# An Antibody Fv Against a Carboxymuconolactone Decarboxylase Family Protein

Our target is a carboxymuconolactone decarboxylase family protein from Actinomycetes: MGAVPLSKRDRSLATVSALLAMGNIDQLNFHLPFARDNGVTEQELIETITHLAFYTGWPKAMSAMTVAKNAFTTEEN

Our starting Fv, with heavy (H:) and light (L:) chains each numbered sequentially, is: VH: QVQLVQSGAEVKKPGASVKVSCKASGYTLTTPFVHWVRQAPGQGLEWMGYIIRNNGFTKYNEKFKGKATMTSDTSASTAYMELSSLRSDDTAVYYCARGFSSPTPLDYWGQGTTVTVSS VL: DIVMTQSPSTLSASVGDRVTITCKASQSIDDYLAWYQQKPGKAPKLLISDASTLQSGVPSRFSGSGSGTEFTLTISSLQPDDFATYFCQQGLTEDLTFGQGTKLEIK

Computed backbone of the complex, before any changes:
Amino acid sequence: MGAVPLSKRDRSLATVSALLAMGNIDQLNFHLPFARDNGVTEQELIETITHLAFYTGWPKAMSAMTVAKNAFTTEEN
Amino acid sequence: QVQLVQSGAEVKKPGASVKVSCKASGYTLTTPFVHWVRQAPGQGLEWMGYIIRNNGFTKYNEKFKGKATMTSDTSASTAYMELSSLRSDDTAVYYCARGFSSPTPLDYWGQGTTVTVSS
Amino acid sequence: DIVMTQSPSTLSASVGDRVTITCKASQSIDDYLAWYQQKPGKAPKLLISDASTLQSGVPSRFSGSGSGTEFTLTISSLQPDDFATYFCQQGLTEDLTFGQGTKLEIK
């Protein structure tokens, strides 16, 4: 049997972490909601940002938190 | 149930501009992504970009940078797309579309706005 | 950009036929593929998401399959309401791309 590839969840979590570390905050506008659809919970995504803040720096982490807040707000009509 | 209602058809001369609106109505749990898709007469579907209504962030298909400008009015649940410096090859139907929970499959489509550019 | 190529471009068929439309991606898109139906003068309608997930209200004669780079839409017994243009669309990247379309015509 061949190796099992990364799940959609694990791939999305890795992508979000890499974008955060590189400071590609604009791409998180897409990839945070996409990760949620791929099975990473909103709470897990927030925890990932805060966990990584000591490695990426707090300015990047705070920017990512702002994007996450906006991304997880539901639209009302 | 979600409805996306677009503004009415427009006839314009070359060099003019046009602003198409897309209003969401009804109770919805849709993502804040509003995609715009173009279809020239007899042609296929062409993705133009999206705007995120919550914060106004935009991503454009490179082909339409400088041609299209997407904005939103969060208080009115309305997204807009403005086309500038119209030419005859801008003649098309312009759709807005939105996903239900994910930003990528497009569950909801507006009825389309026909923009005709004639000299 | 990920290029989506449909075949055939036009398909003539009779009511009751089984038809298959193919969509090929220029690189792997896993199962991030959607199928749309569009009738003249109307907006596209989502039929299938995630390559094979039938949307609510879509007749069971529609089915999708595939992953990676090759995908198919099958209509098991064609009905008069099914004569339309069909588009595939990749949703792996934020830059969405559509196939060029397959026009399904009555023979």

Every structure here is a computational prediction, and every outcome is calculated from its interface rather than measured.

## CDR-H1 and CDR-H3

We begin with H:T31N, and once it is made, the predicted interaction stays about as it was. The threonine, in CDR-H1, only grazes the target's E75, and the asparagine finds no lasting partner. We keep the starting design.

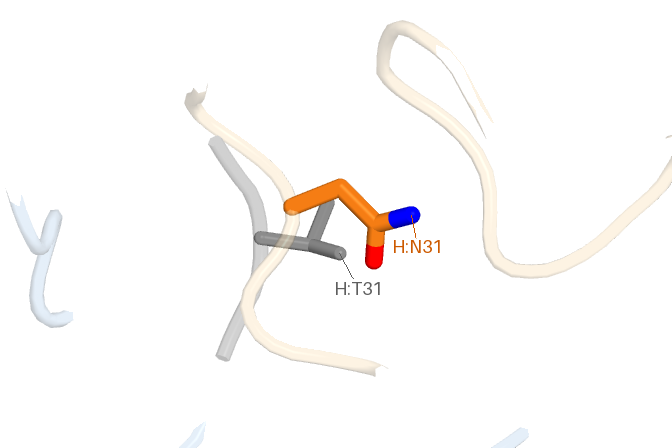
H:T31N, with the old side chain in gray and the new in orange; target residues, blue in the close-ups, are too distant to appear here. These views use one predicted model apiece and draw its polar contacts as dashes; the text goes by what most predictions agree on, which may be fewer bonds.

Next we evaluate H:S101K, which helps predicted binding. The serine in CDR-H3 merely brushes the target's R36 and D37, whereas the lysine hydrogen-bonds to R36 through its backbone. Elsewhere, L:Y32 settles against the target's N38. No salt bridge appears, so the benefit may come from how the loop sits more than from the added charge. This becomes the running best.

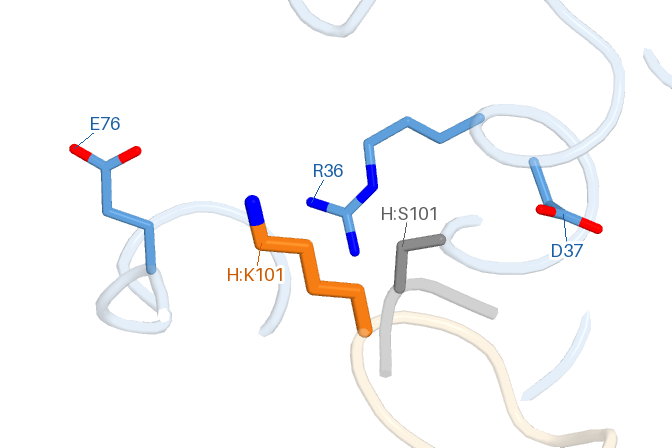
H:S101K beside the target's R36, D37 and E76.

Introduced into this binder, H:P32W impairs modelled binding. Neither proline nor tryptophan makes a stable target contact from this CDR-H1 position, although a salt bridge forms elsewhere, between L:D50 and the target's K8. These contacts do not explain the decline, and the running best is unchanged.

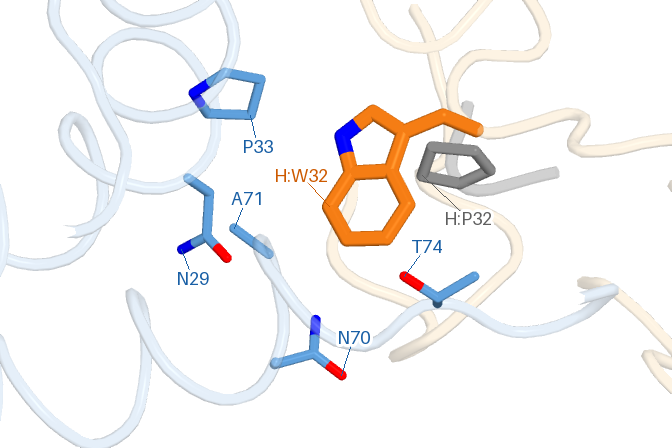
H:P32W with the target's N29, P33, N70, A71 and T74.

## CDR-L3 and the heavy-chain loops

For L:L92F + L:E94M, the prediction is unfavorable. Both lie in CDR-L3. The leucine skims the target's F30 and F34, and the larger phenylalanine does no more than skim R11 and F34. The methionine keeps the glutamate's packing against target F30 and adds Q27. Extra hydrophobic surface does not seem to pay here, though we cannot say which substitution is responsible.

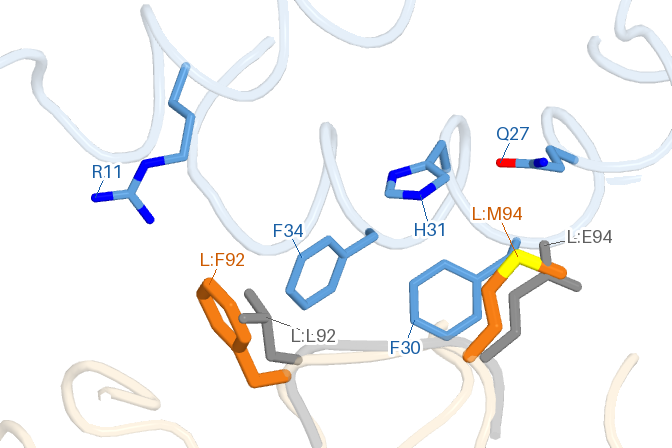
L:L92F + L:E94M near the target's R11, Q27, F30, H31 and F34.

With H:L29F in place, the computed interaction roughly matches that of the running best. A glancing contact between this CDR-H1 residue and the target's E75 becomes a hydrogen bond between their backbones. The ring itself gains no packing on the target, which may be why so little changes. We keep leucine.

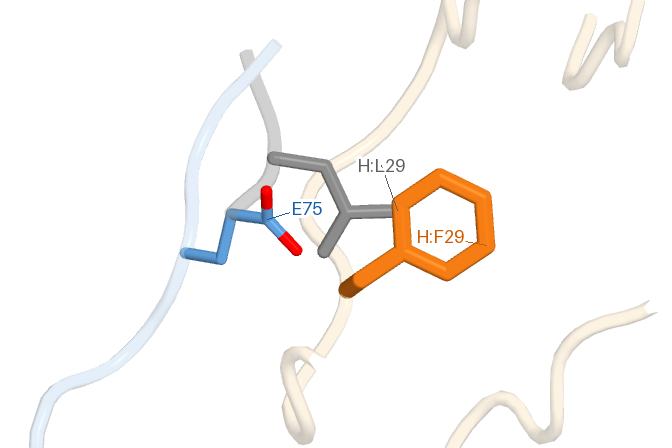
H:L29F by the target's E75, with the old binder overlaid on the new pose.

Now we test H:D107E, which hurts predicted binding. Neither acid engages the target steadily from this spot in CDR-H3, yet H:N55 loses its packing against the target's N70. Perhaps the extra methylene disturbs the loops indirectly. Aspartate stays.

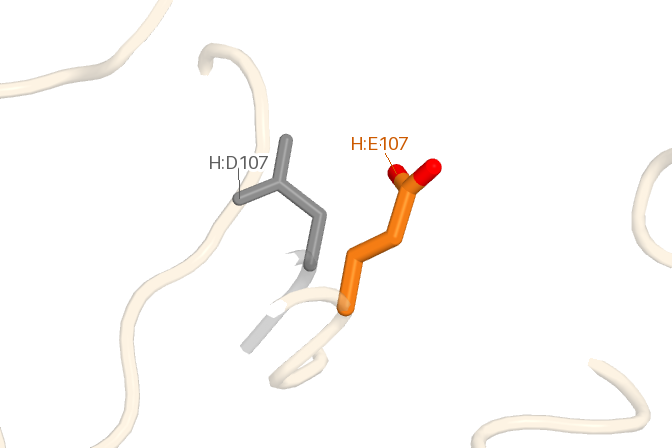
H:D107E, with no target residue near enough to show.

Back in CDR-H1, H:L29S is expected to impair binding. Serine gives up even the leucine's light touch on the target's E75. Since phenylalanine is tolerated, we might infer that a sizeable hydrophobic residue here supports the loop's shape.

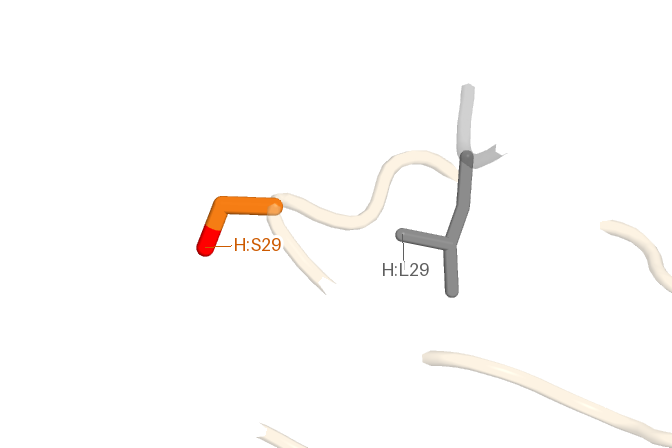
H:L29S, with the old binder overlaid on the new pose and no target residue in range.

The next step, H:K101G, is computed to be unfavorable. The backbone hydrogen bond to the target's R36 fades to marginal contact with R36 and D37. L:Y32 loses its packing and hydrogen bond with target N38, and H:N55 its bond to target N29, while L:D50 again pairs with target K8. Glycine could make a backbone bond too, so its flexibility may be the problem. We carry the lysine forward.

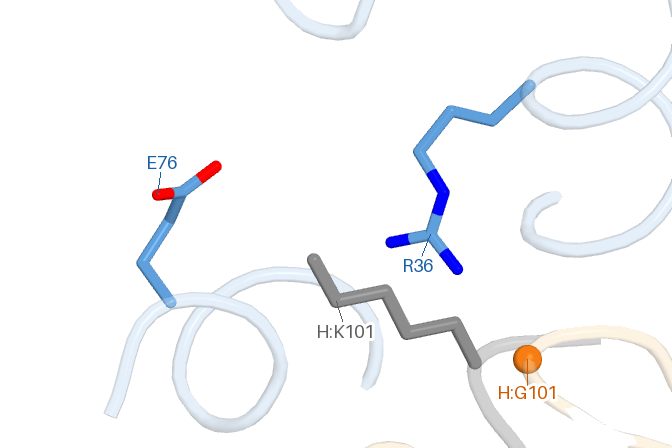
H:K101G with the target's R36 and E76.

## CDR-L1 and CDR-L3

Once we make L:Y32W + L:E94M, the predicted interaction is severely undermined. In the running best, the CDR-L1 tyrosine lies against the target's K8, F34 and N38 and hydrogen-bonds to N38, while L:E94 rests on target F30. The variant cannot be placed reliably, so we have no new contacts to read. Tryptophan is bulkier and lacks the hydroxyl, but L:E94M has now appeared in two losing pairs, and either substitution could be at fault.

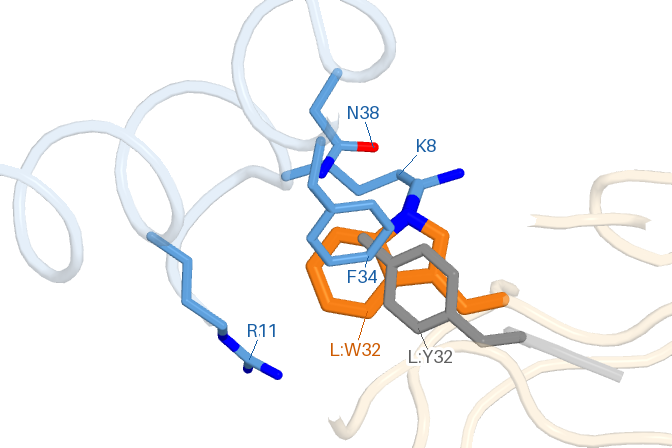
L:Y32W among the target's K8, R11, F34 and N38.

We then evaluate L:L92D, which hurts modelled binding. Of the leucine's faint contacts with the target's F30 and F34, aspartate retains only the latter. A carboxylate is probably a poor neighbor for this aromatic patch, and we stay with leucine.

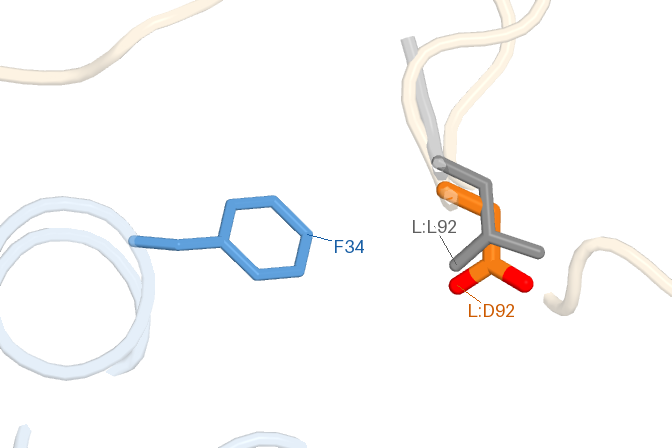
L:L92D next to the target's F34.

## CDR-H1, CDR-L2 and CDR-H3

Introduced together, H:Y27H + H:L29Y impair predicted binding. H:Y27 packs against the target's N77, whereas histidine only grazes E76. The new tyrosine at H:29 does lie along the target's T74, E75 and E76. That gain may fail to repay the lost packing, but the pair does not let us separate the two effects. Neither is kept.

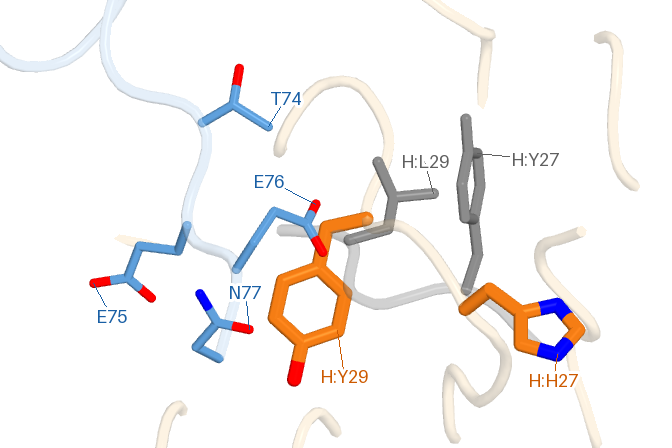
H:Y27H + H:L29Y along the target's T74, E75, E76 and N77.

For H:P32W + L:D50L, the prediction is favorable. Neither position holds a steady target contact before or after, but H:T31 gains a hydrogen bond to the backbone of target N70. Recall that H:P32W alone does worse on this same background, so L:D50L, in CDR-L2, makes the difference, at least alongside tryptophan. Leucine cannot form the salt bridge to target K8 seen in two losing variants, and losing that option may favor a better seating. Both substitutions join the running best.

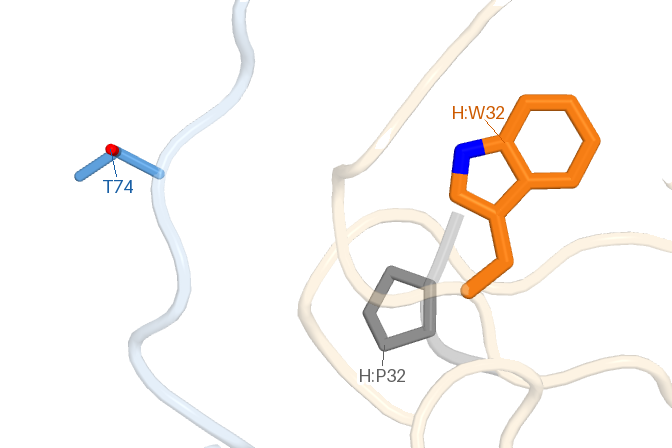
H:P32W beside the target's T74.

Once H:F100E is made, the computed interaction weakens. Neither residue has a stable hold on the target from this CDR-H3 position. H:F33 gains packing on target F30, but H:T30 loses its hydrogen bond to the backbone of target E75. The new acid may repel E75, or the ring may have braced the loops. We keep phenylalanine.

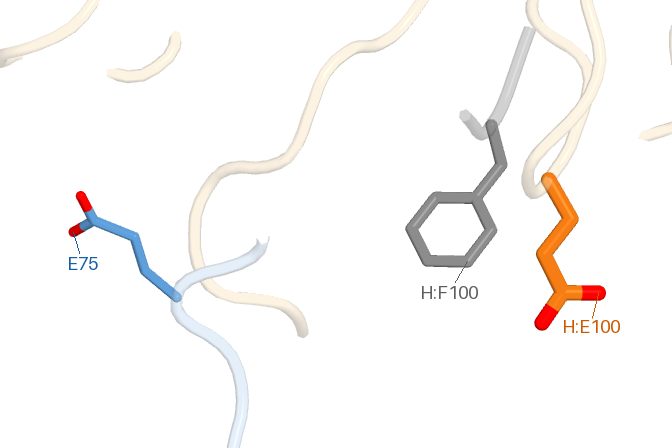
H:F100E near the target's E75.

We turn to H:P105A, which helps predicted binding. This CDR-H3 position has no lasting target contact either way, but the pose shifts. H:W32 now hydrogen-bonds to the backbone of target T73 and packs against E75, and the H:T30 backbone bonds to target R36. In exchange, H:T30 and H:T31 give up their bonds to the target backbone at E75 and N70, and H:N55 no longer rests on N70. Releasing proline's constraint plausibly allows this rearrangement, and we have a new running best.

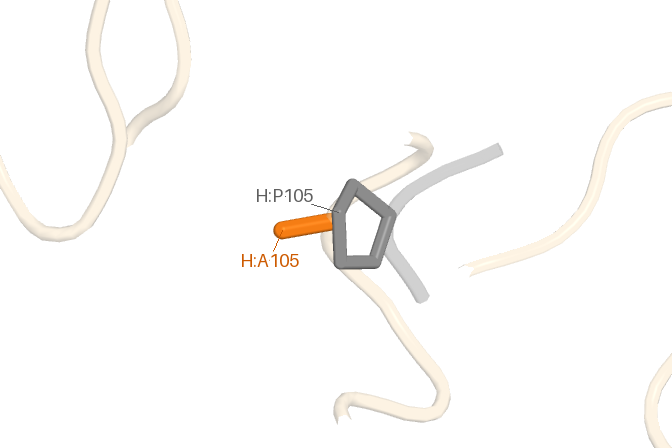
H:P105A, with no target residue within drawing distance.

In this binder, the reversion H:W32P impairs modelled binding. Tryptophan spreads over the target's T73, T74 and E75 and bonds to the T73 backbone, while proline just brushes A71. H:L29 also loses its backbone bond with target E75, and packing on target N70 passes from H:N54 to H:N55. In this pose the indole's broad face and NH donor appear to suit the target's tail, so tryptophan stays.

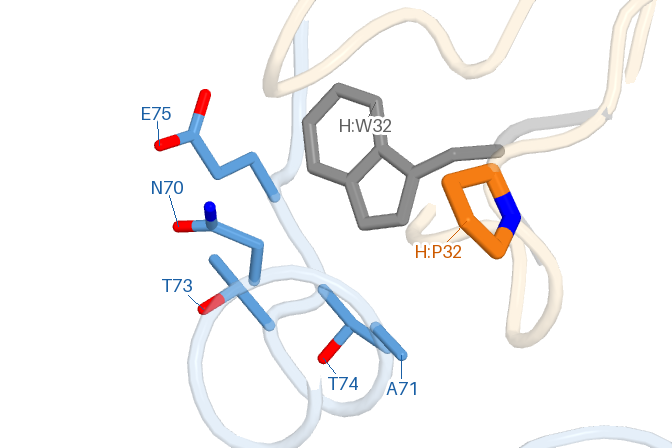
H:W32P with the target's N70, A71, T73, T74 and E75.

## CDR-H2 and CDR-L1

H:N55F + L:D31G is predicted to be strongly unfavorable. It removes two polar contacts at once: the hydrogen bond from CDR-H2 to the target's N29, and the salt bridge from CDR-L1 to the target's K8. Neither replacement can supply that chemistry, and no trustworthy pose emerges. We cannot apportion the loss, and we keep both original residues.

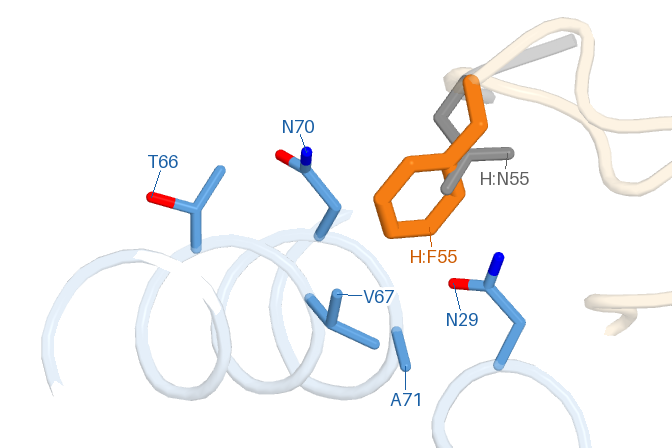
H:N55F among the target's N29, T66, V67, N70 and A71.

With H:R53L, the predicted interaction is greatly weakened. The CDR-H2 arginine forms a salt bridge with the target's E75, and leucine holds on to nothing there. The hydrogen bonds from H:L29, H:T30 and H:W32 to the target's E75, R36 and T73 also vanish, suggesting that this charge pair helps keep the target aligned with CDR-H1. Arginine stays.

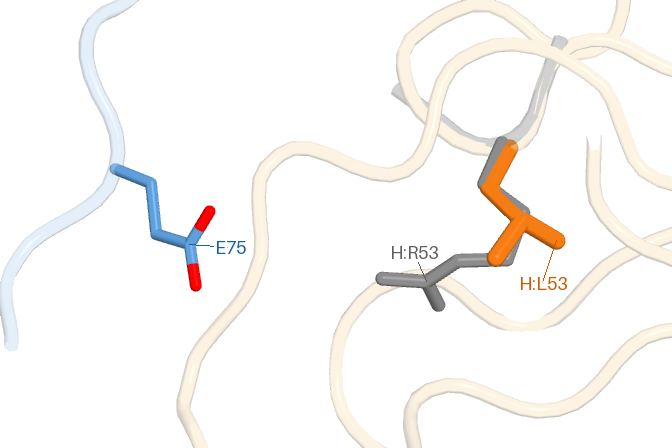
H:R53L beside the target's E75.

## The whole interface

The best design carries H:P32W + H:S101K + H:P105A + L:D50L. Its interface is confidently modelled, and it is predicted to bind far better than the start.

Its sequence is: VH: QVQLVQSGAEVKKPGASVKVSCKASGYTLTTWFVHWVRQAPGQGLEWMGYIIRNNGFTKYNEKFKGKATMTSDTSASTAYMELSSLRSDDTAVYYCARGFKSPTALDYWGQGTTVTVSS VL: DIVMTQSPSTLSASVGDRVTITCKASQSIDDYLAWYQQKPGKAPKLLISLASTLQSGVPSRFSGSGSGTEFTLTISSLQPDDFATYFCQQGLTEDLTFGQGTKLEIK

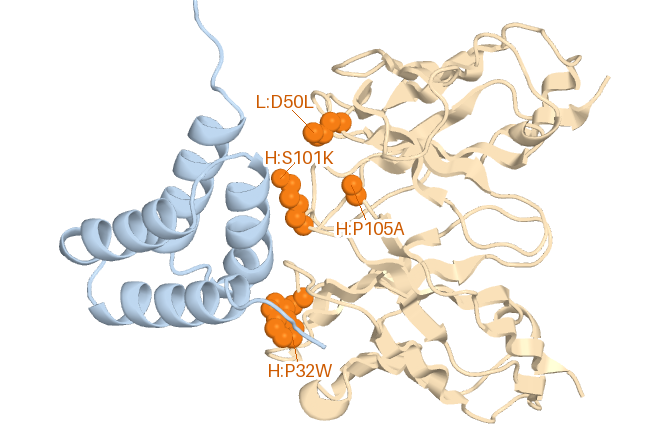
The final complex, with the target in pale blue, the binder in pale orange and the side chains that differ from the start as orange spheres.

So what does this target want? At its acidic tail, the predictions favor positive charge: H:R53 and H:R98 both pair with target E75, and replacing H:R53 is very costly. They also favor tryptophan at H:32, though only in designs that carry L:D50L, and a large hydrophobic residue at H:29.

On the target's helices, the modelled interface covers F30, P33 and F34 with the rings of H:F33, H:P103 and L:Y32. Polar partners surround that patch: the acids L:D30 and L:D31 meet target R11 and K8, while H:N55 and H:S102 hydrogen-bond to target N29 and D37. In CDR-H3, the predictions prefer lysine at H:101 and alanine at H:105, probably for their effects on the loop.

They disfavor glycine at H:101, new acids at H:100 or L:92, and the paired substitutions that replace L:Y32 and L:E94, or H:N55 and L:D31. Even positions with no steady target contact deserve care, since a change as small as H:D107E lowers predicted binding.